Target, a bacterial deglycase/protease of the DJ-1/PfpI/YhbO family: EKDLFVNTDARMQGLRAEDYDLLLVPGGTVNADTLRQDSEARRLVREFSDAGKTVAAICHGPWLLIDAGVARGKTLTSYSSVRIDLTNAGADWVDTRVKVCPANGWTLITSRNPGDLQAFNEAIGEALQAAT

Starting nanobody, numbered sequentially along its chain: QVQLQESGGGLVQAGGSLRLSCAASGRASSLDVMGWFRQAPGKEREFVAAVILIIDLTYYADSVKGRFTISRDNAKNTVFLQMNSLKPEDTAVYYCAGRSGLAVSPRSQKYYYWGKGTQVTVSS

Modelled complex:
Amino acid sequence: EKDLFVNTDARMQGLRAEDYDLLLVPGGTVNADTLRQDSEARRLVREFSDAGKTVAAICHGPWLLIDAGVARGKTLTSYSSVRIDLTNAGADWVDTRVKVCPANGWTLITSRNPGDLQAFNEAIGEALQAAT
Amino acid sequence: QVQLQESGGGLVQAGGSLRLSCAASGRASSLDVMGWFRQAPGKEREFVAAVILIIDLTYYADSVKGRFTISRDNAKNTVFLQMNSLKPEDTAVYYCAGRSGLAVSPRSQKYYYWGKGTQVTVSS
Repeated sequence: EKDLFVNTDARMQGLRAEDYDLLLVPGGTVNADTLRQDSEARRLVREFSDAGKTVAAICHGPWLLIDAGVARGKTLTSYSSVRIDLTNAGADWVDTRVKVCPANGWTLITSRNPGDLQAFNEAIGEALQAAT
Repeated sequence: QVQLQESGGGLVQAGGSLRLSCAASGRASSLDVMGWFRQAPGKEREFVAAVILIIDLTYYADSVKGRFTISRDNAKNTVFLQMNSLKPEDTAVYYCAGRSGLAVSPRSQKYYYWGKGTQVTVSS
């Protein structure tokens, strides 16, 4: 259901990566398509990556990484239909329940679909623990 | 605007159990994270547990792992804190907290909405 994700557009303005531990980029085709076009979402992803902080993206969520210009050189996964987009953007796509990639000085956690949530959540939990 | 209301506090003997509830009303569907904090007299408010609602990820302070469980109802407007094996040092006012946004810091006190708190007293 495309209304599963809360609209946070008004709450994204002025957010600083330094105030948070992890950026969660949720899925949903419509949600992810909206996020990739949102200049504040792109800025926030770049700010987290520049700060060496963790970004976690699932399903279609990795589209935002492409538009933010941070997918190049990362090893990652996603919903299967996003594979070619990510490959064309210079990422190394793998078919796995979760991929944790530390390349380029920041950690990216990715998963394919909701069936992978257990593995996705375990990786996020570990990243949140390490940030303390 | 979101309002949070805790219930379920009370007096219990050490080793006992309590279940706290936090009902969210107003624009509750805007919440992405809900959590529990506690404050003992003369101490700073401290993180207890949180859940990232979209993905059902739960997170606990080390002091309560294995004893406390955070959960929620099917409507996702109410979260619970099941507190087992209670100790006198768990005595505190327990606050429910909520926030929205894609950036996550479940241990942080940067939650936007706070309940009034419910007293939990664990006697020896």

All structures and outcomes below are computed predictions, and none has been checked by experiment.

## Trial 1

Problem: What does S100D/A103L/Y112F, all in CDR3, do to the starting binder?

Solution: Predicted affinity decreases. Asp100 gains a salt bridge with target Arg11, and Leu103 adds target Leu15 and Leu23 to the Tyr20 and Phe48 that alanine touched. Residue 112 stays peripheral. These added contacts do not explain the loss, and the starting design remains the parent.

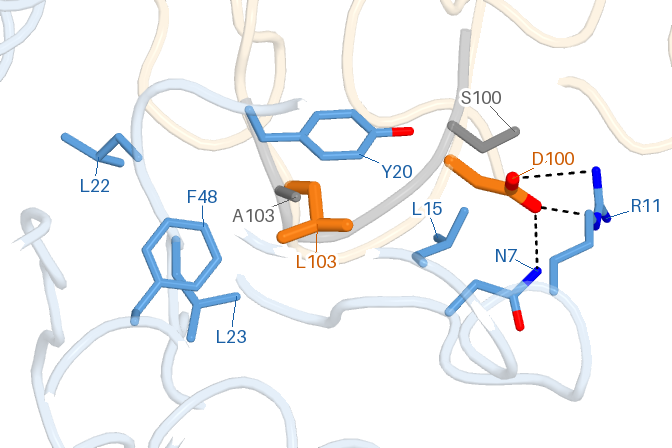
A103L and S100D near target Arg11, Tyr20 and Phe48, with old side chains gray, new ones orange and target residues blue. These views use one predicted model apiece and draw its polar contacts as dashes; a bond that most other predictions lack is treated as absent in the text.

## Trial 2

Problem: How does the parent respond to S100N/L102M in CDR3?

Solution: Predicted binding is essentially unchanged. Met102 keeps leucine's backbone hydrogen bond to target Leu24 and its nonpolar contacts, adding target Leu23 and Ala41, while Asn100 meets target Arg11. Flexible, hydrophobic methionine seems a fair substitute for leucine, but the parent stays.

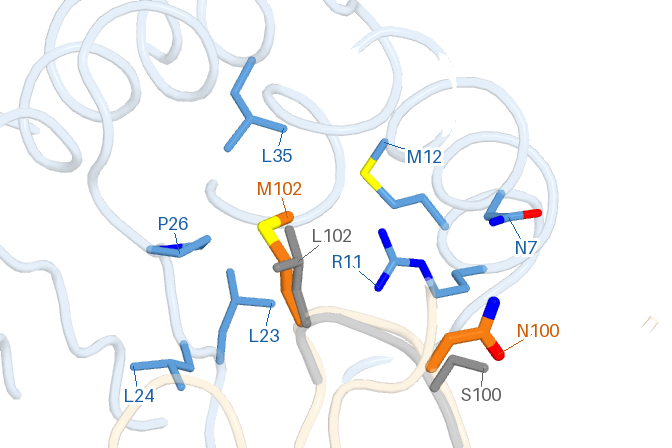
L102M and S100N beside target Arg11, Leu24 and Pro26.

## Trial 3

Problem: What follows from I55Q/R107G, in CDR2 and CDR3?

Solution: Predicted affinity decreases sharply, and the binder cannot be placed reliably. In the parent, Ile55 lies against target Leu24, Leu117 and Asn121, and Arg107 against target Thr132. Polar glutamine probably suits that largely hydrophobic patch poorly, though glycine could also loosen CDR3.

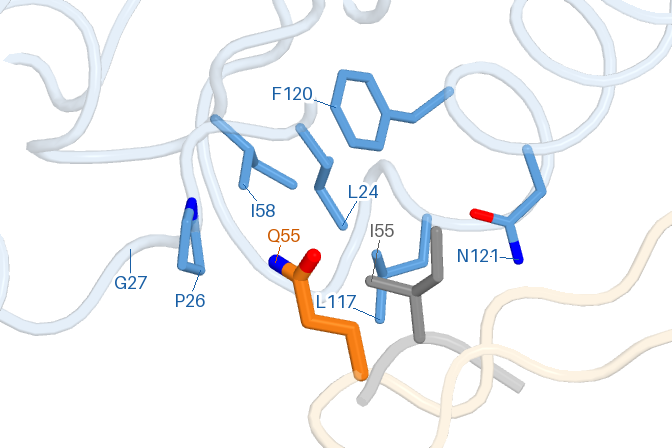
I55Q among target Leu24, Leu117, Phe120 and Asn121.

## Trial 4

Problem: Does Y59L/V104W/S105K, spanning CDR2 and CDR3, help or hurt?

Solution: Predicted binding is improved, and this variant becomes the parent. The binder settles differently, with Trp104 preserving valine's backbone hydrogen bonds to target Asp21 and Leu22. Lys105 lies along target Tyr20 and Asp21 without serine's hydrogen bond, and Leu59 only grazes target Leu128, which tyrosine rested against. These contacts single out no cause for the gain.

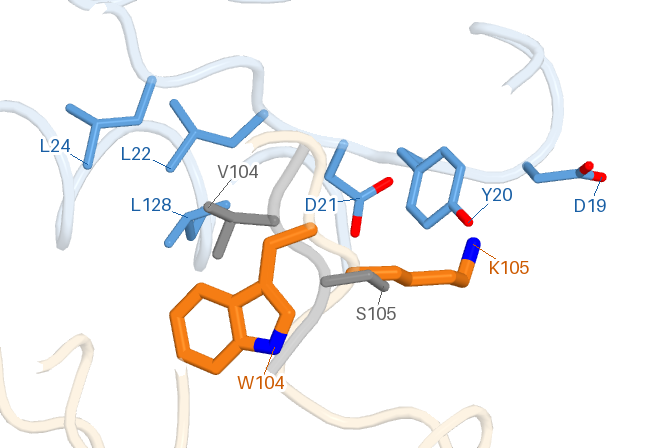
V104W and S105K beside target Tyr20, Asp21 and Leu22.

## Trial 5

Problem: What happens when CDR3 takes L102P/W104A?

Solution: The pair is predicted to weaken binding greatly. Leu102 and Trp104 formed backbone hydrogen bonds with the target strand from Asp21 to Leu24. These vanish as the binder moves toward the target's N-terminus, with Pro102 meeting target Val6 and Leu15. Proline has no amide hydrogen to donate, which may break the pairing, and alanine also removes considerable bulk.

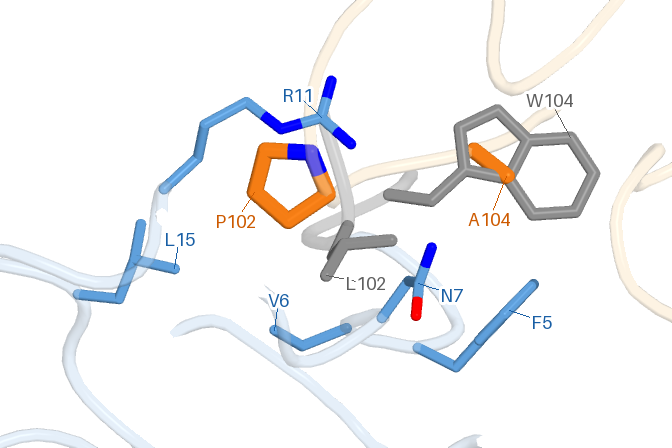
L102P and W104A near target Phe5, Val6 and Leu15, with the old binder laid onto the new pose.

## Trial 6

Problem: How does L57I/G101D/P106T, in CDR2 and CDR3, compare with the parent?

Solution: Predicted binding is much reduced, with no dependable model of the complex. The parent's Leu57 contacts target Asn121 and Ile124, Pro106 contacts target Leu128, and Gly101 brushes target Arg11. Replacing both glycine and proline may reshape CDR3, but the mutations cannot be judged separately.

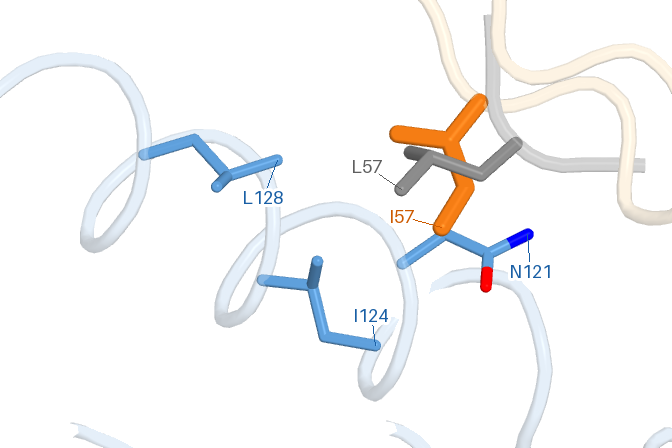
L57I beside target Asn121, Ile124 and Leu128.

## Trial 7

Problem: What is the effect of G101S/L102K on these CDR3 neighbours?

Solution: A large decrease in affinity is predicted. Lys102 retains the backbone hydrogen bond to target Leu24 but loses leucine's contacts with target Arg11, Met12 and Pro26, while Ser101 skims target Leu15 and Tyr20. The binder shifts, breaking the parent's salt bridge from Asp32 to target Arg11. A positive charge plausibly fits badly beside arginine and nonpolar residues.

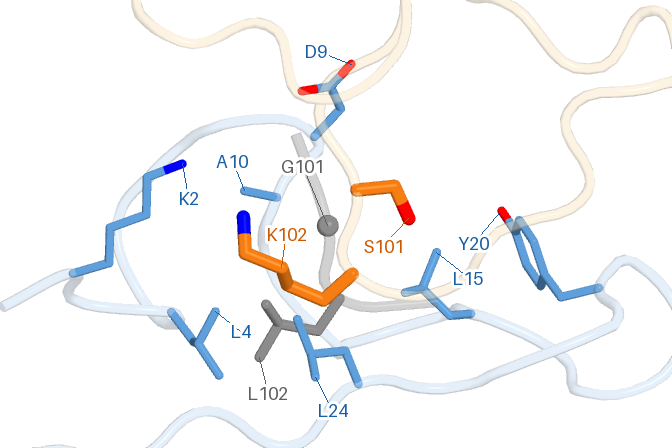
L102K and G101S near target Leu15, Tyr20 and Leu24.

## Trial 8

Problem: Where does L102Y/A103V/K105H, all within CDR3, leave the design?

Solution: Predicted affinity falls steeply, and no binding arrangement emerges with confidence. The parent's Ala103 sits against target Tyr20 and Phe48, within the stretch that pairs with the target strand. An aromatic ring at 102 and a branched residue at 103 may crowd this segment, although His105 could contribute too.

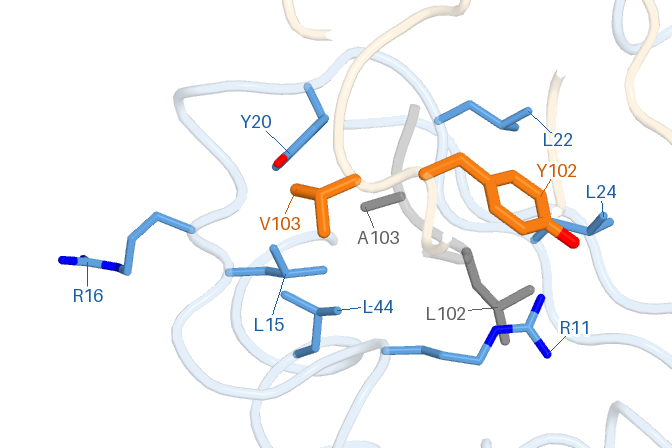
L102Y and A103V, laid onto the parent's pose, near target Arg11, Tyr20 and Leu24.

## Trial 9

Problem: What should we expect from L57Q/K105I/R107Y, in CDR2 and CDR3?

Solution: Binding is predicted to weaken markedly, and the binder's position becomes uncertain. Glutamine puts a polar group where leucine met target Ile124. The other mutations remove two positive charges, one beside target Asp21, so lost hydrophobic contact and poorer electrostatics are both possible causes.

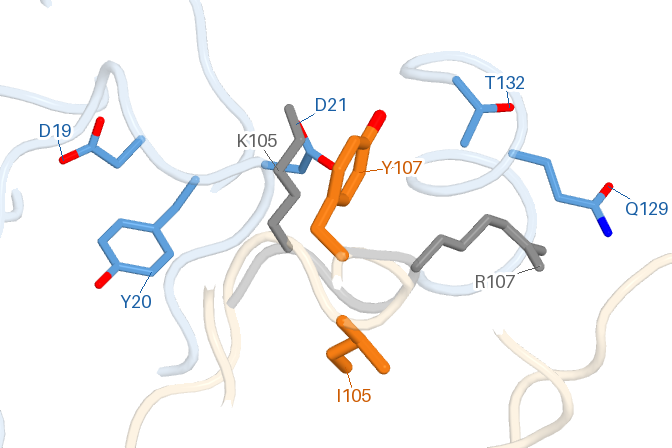
K105I and R107Y, laid onto the parent's pose, near target Asp21, Gln129 and Thr132.

## Trial 10

Problem: How does CDR3 fare with A103Y/R107S?

Solution: Predicted binding is reduced. Tyr103 touches target Leu15 and Tyr20 but loses target Phe48, and Ser107 gives up arginine's faint contacts. The binder moves, and Asp32 parts from target Arg11. Together with trials 1 and 8, this suggests that position 103 prefers a small residue.

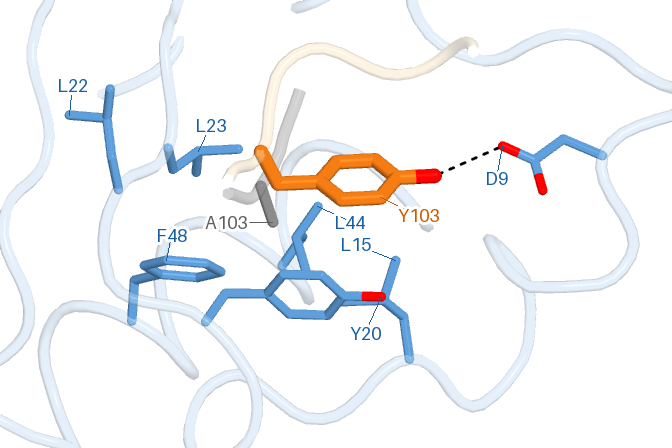
A103Y among target Leu15, Tyr20 and Phe48.

## Trial 11

Problem: What comes of L57H/A103L/R107L, across CDR2 and CDR3?

Solution: Predicted affinity decreases greatly, leaving no trustworthy interface to inspect. Leu103 again enlarges the residue facing target Tyr20 and Phe48, while histidine brings polarity next to target Ile124. Either could be costly, as could losing the charge of Arg107.

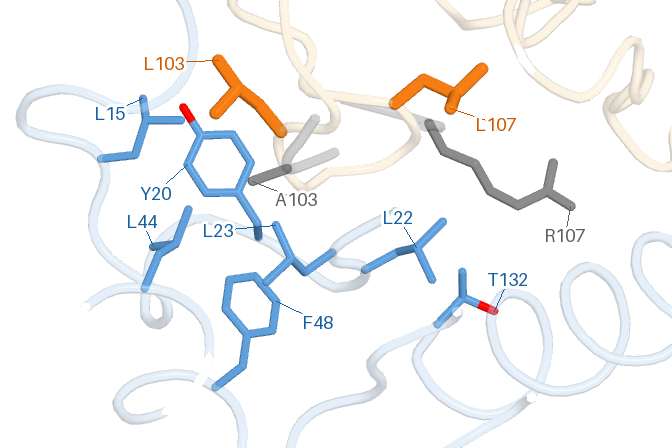
A103L and R107L, laid onto the parent's pose, near target Tyr20, Phe48 and Thr132.

## Trial 12

Problem: Which way does I54D/K105S, in CDR2 and CDR3, move the prediction?

Solution: Predicted affinity increases, making this the new parent. The restored Ser105 hydrogen-bonds to the backbone of target Asp19, Arg107 gains a salt bridge with that aspartate, and Trp104 adds contact with target Asp21. Asp54 largely gives up isoleucine's contacts with target Leu24 and Pro26. The new polar bonds may outweigh that loss.

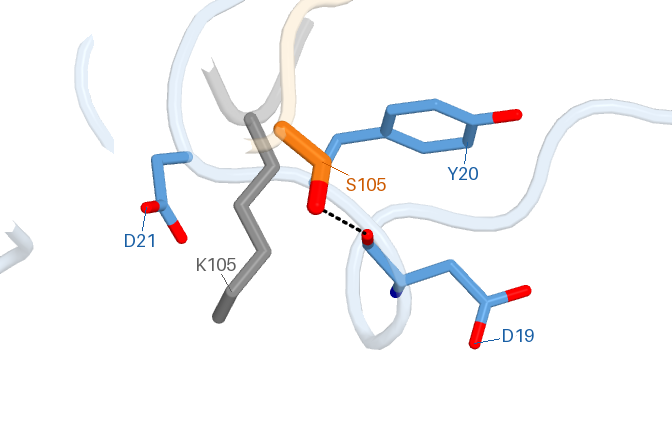
K105S beside target Asp19, Tyr20 and Asp21.

## Trial 13

Problem: What does D32Q/L59Y, in CDR1 and CDR2, do to this parent?

Solution: The combination is predicted to weaken binding substantially. Neutral Gln32 loses the salt bridge to target Arg11, and in the shifted complex Leu102 leaves target Pro26. Tyr59 contacts target Leu128 just as leucine did, so the missing charge is the likelier cause.

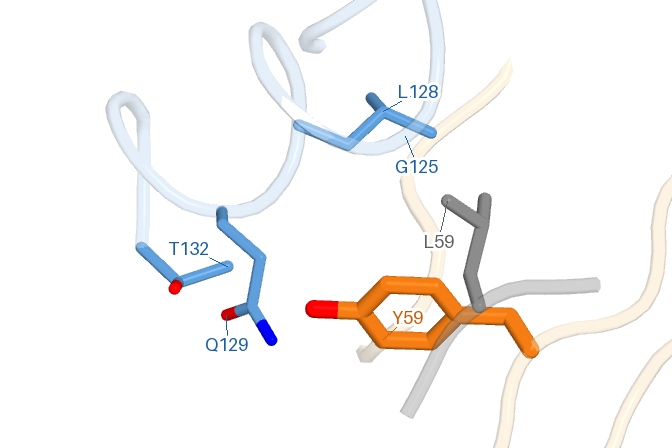
L59Y near target Gly125, Leu128 and Gln129.

## Trial 14

Problem: What results from I55V/G101L, in CDR2 and CDR3?

Solution: Predicted binding is severely reduced, and the docking is unreliable. Valine offers less surface for target Leu24, Leu117 and Phe120, which Ile55 contacts in the parent. Leucine is also the third replacement of Gly101 to accompany a large loss, suggesting that the loop needs glycine's flexibility or small size.

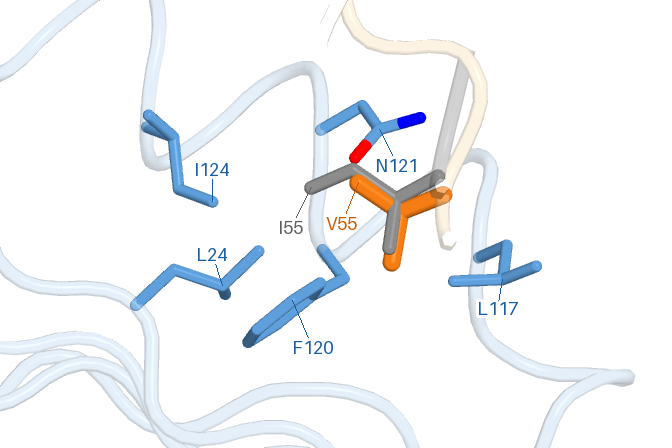
I55V among target Leu24, Leu117 and Phe120.

## Trial 15

Problem: How does the design take L57W/S105A, in CDR2 and CDR3?

Solution: Predicted affinity drops a long way. Trp57 keeps target Asn121 and Ile124 and adds Gly125 and Leu128, but nearby binder Ile55 loses target Phe120. Ala105 lacks serine's hydroxyl, and the hydrogen bond to target Asp19 disappears. The wider reach of tryptophan may come at its neighbour's expense.

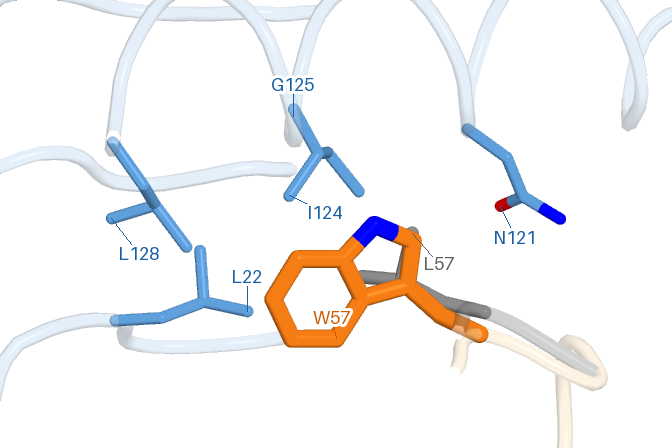
L57W against target Asn121, Ile124, Gly125 and Leu128.

## Trial 16

Problem: What is the outcome of D32Q/V33I/L59Y, in CDR1 and CDR2?

Solution: Predicted affinity decreases, though less than in trial 13. Gln32 touches target Arg11 but cannot form a salt bridge, and Tyr59 stays against target Leu128. Ile33, like valine, makes no lasting contact, so any cushioning it provides is presumably indirect.

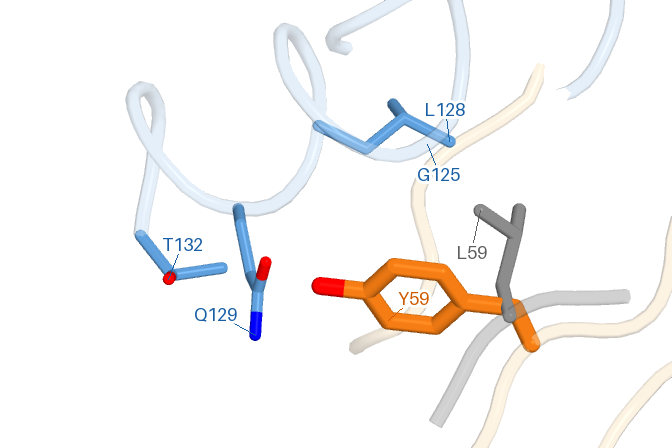
L59Y beside target Leu128, Gln129 and Thr132.

## Trial 17

Problem: How does D32Q/L59Y/Q109E, with one mutation in each CDR, perform?

Solution: Much weaker binding is predicted. Gln32 again loses the link to target Arg11, while Tyr59 holds target Leu128. Residue 109 stays off the target as either glutamine or glutamate, so its new negative charge does not replace the lost salt bridge.

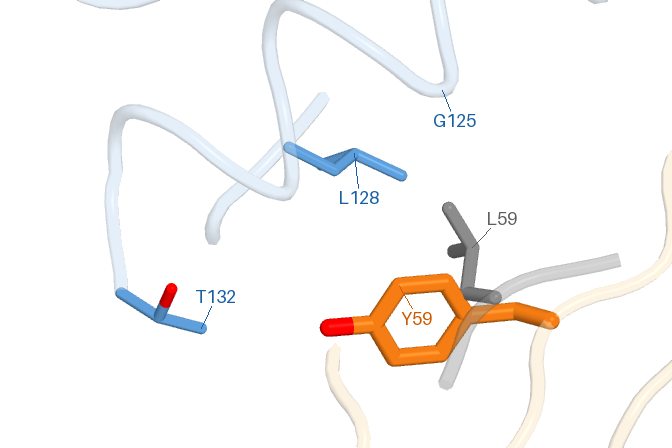
L59Y near target Gly125, Leu128 and Thr132.

## Trial 18

Problem: What does L59Y/Y111G, in CDR2 and CDR3, bring?

Solution: The pair is predicted to strengthen binding and is carried forward. Tyr59 keeps the contact with target Leu128, and residue 111 has no persistent contact before or after. Elsewhere, Asp54 gains a salt bridge to target Arg11, and Ser105 moves its hydrogen bond from target Asp19 to Asp21. Glycine may let CDR3 settle differently, though neither mutation is isolated. Tyr59 is evidently tolerated, which points to D32Q in the earlier losses.

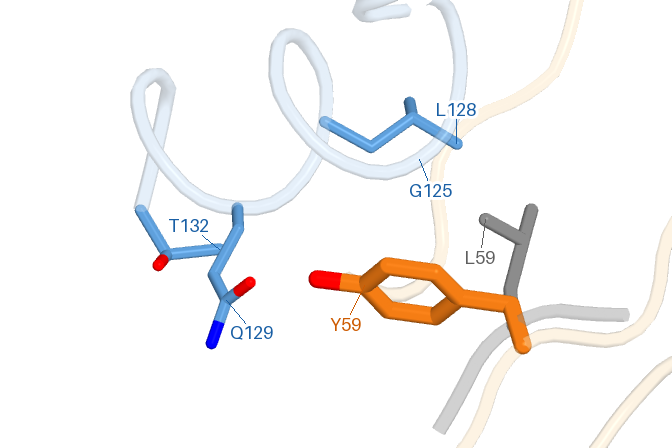
L59Y beside target Gly125, Leu128, Gln129 and Thr132.

## What the target wants

The best design comes from trial 18. It differs from the start by I54D/V104W/Y111G and is predicted to bind far more strongly.

Final sequence: QVQLQESGGGLVQAGGSLRLSCAASGRASSLDVMGWFRQAPGKEREFVAAVILDIDLTYYADSVKGRFTISRDNAKNTVFLQMNSLKPEDTAVYYCAGRSGLAWSPRSQKGYYWGKGTQVTVSS

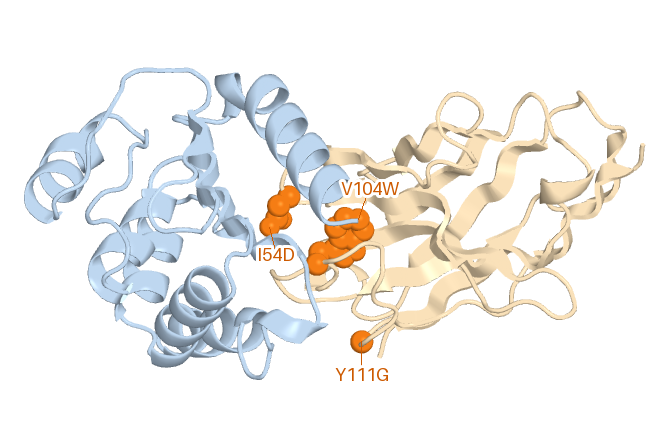
The whole final complex, with the target pale blue, the binder pale orange and side chains that differ from the start as orange spheres.

The predictions favor a CDR3 that pairs its backbone with the target strand from Asp21 to Leu24 through binder positions 102 and 104. This segment does best with glycine at 101, leucine or perhaps methionine at 102, and small alanine at 103 against target Tyr20 and Phe48. Tryptophan at 104 reaches target Leu128.

In CDR2, they favor hydrophobic side chains of the original size: Ile55 against target Leu24, Leu117 and Phe120, and Leu57 against target Asn121 and Ile124. Either tyrosine or leucine at 59 can cover target Leu128.

Complementary polar groups complete the modelled interface. Binder Asp32 and Asp54 pair with target Arg11, Ser105 and Arg107 with target Asp21, and Lys110 with target Asp19.

The predictions argue against neutralizing Asp32, replacing Gly101, enlarging Ala103, putting proline, lysine or tyrosine at 102, or altering Ile55, Leu57 or Arg107. Because every trial combines mutations, these preferences are inferences from patterns, and added contacts alone do not guarantee higher predicted affinity.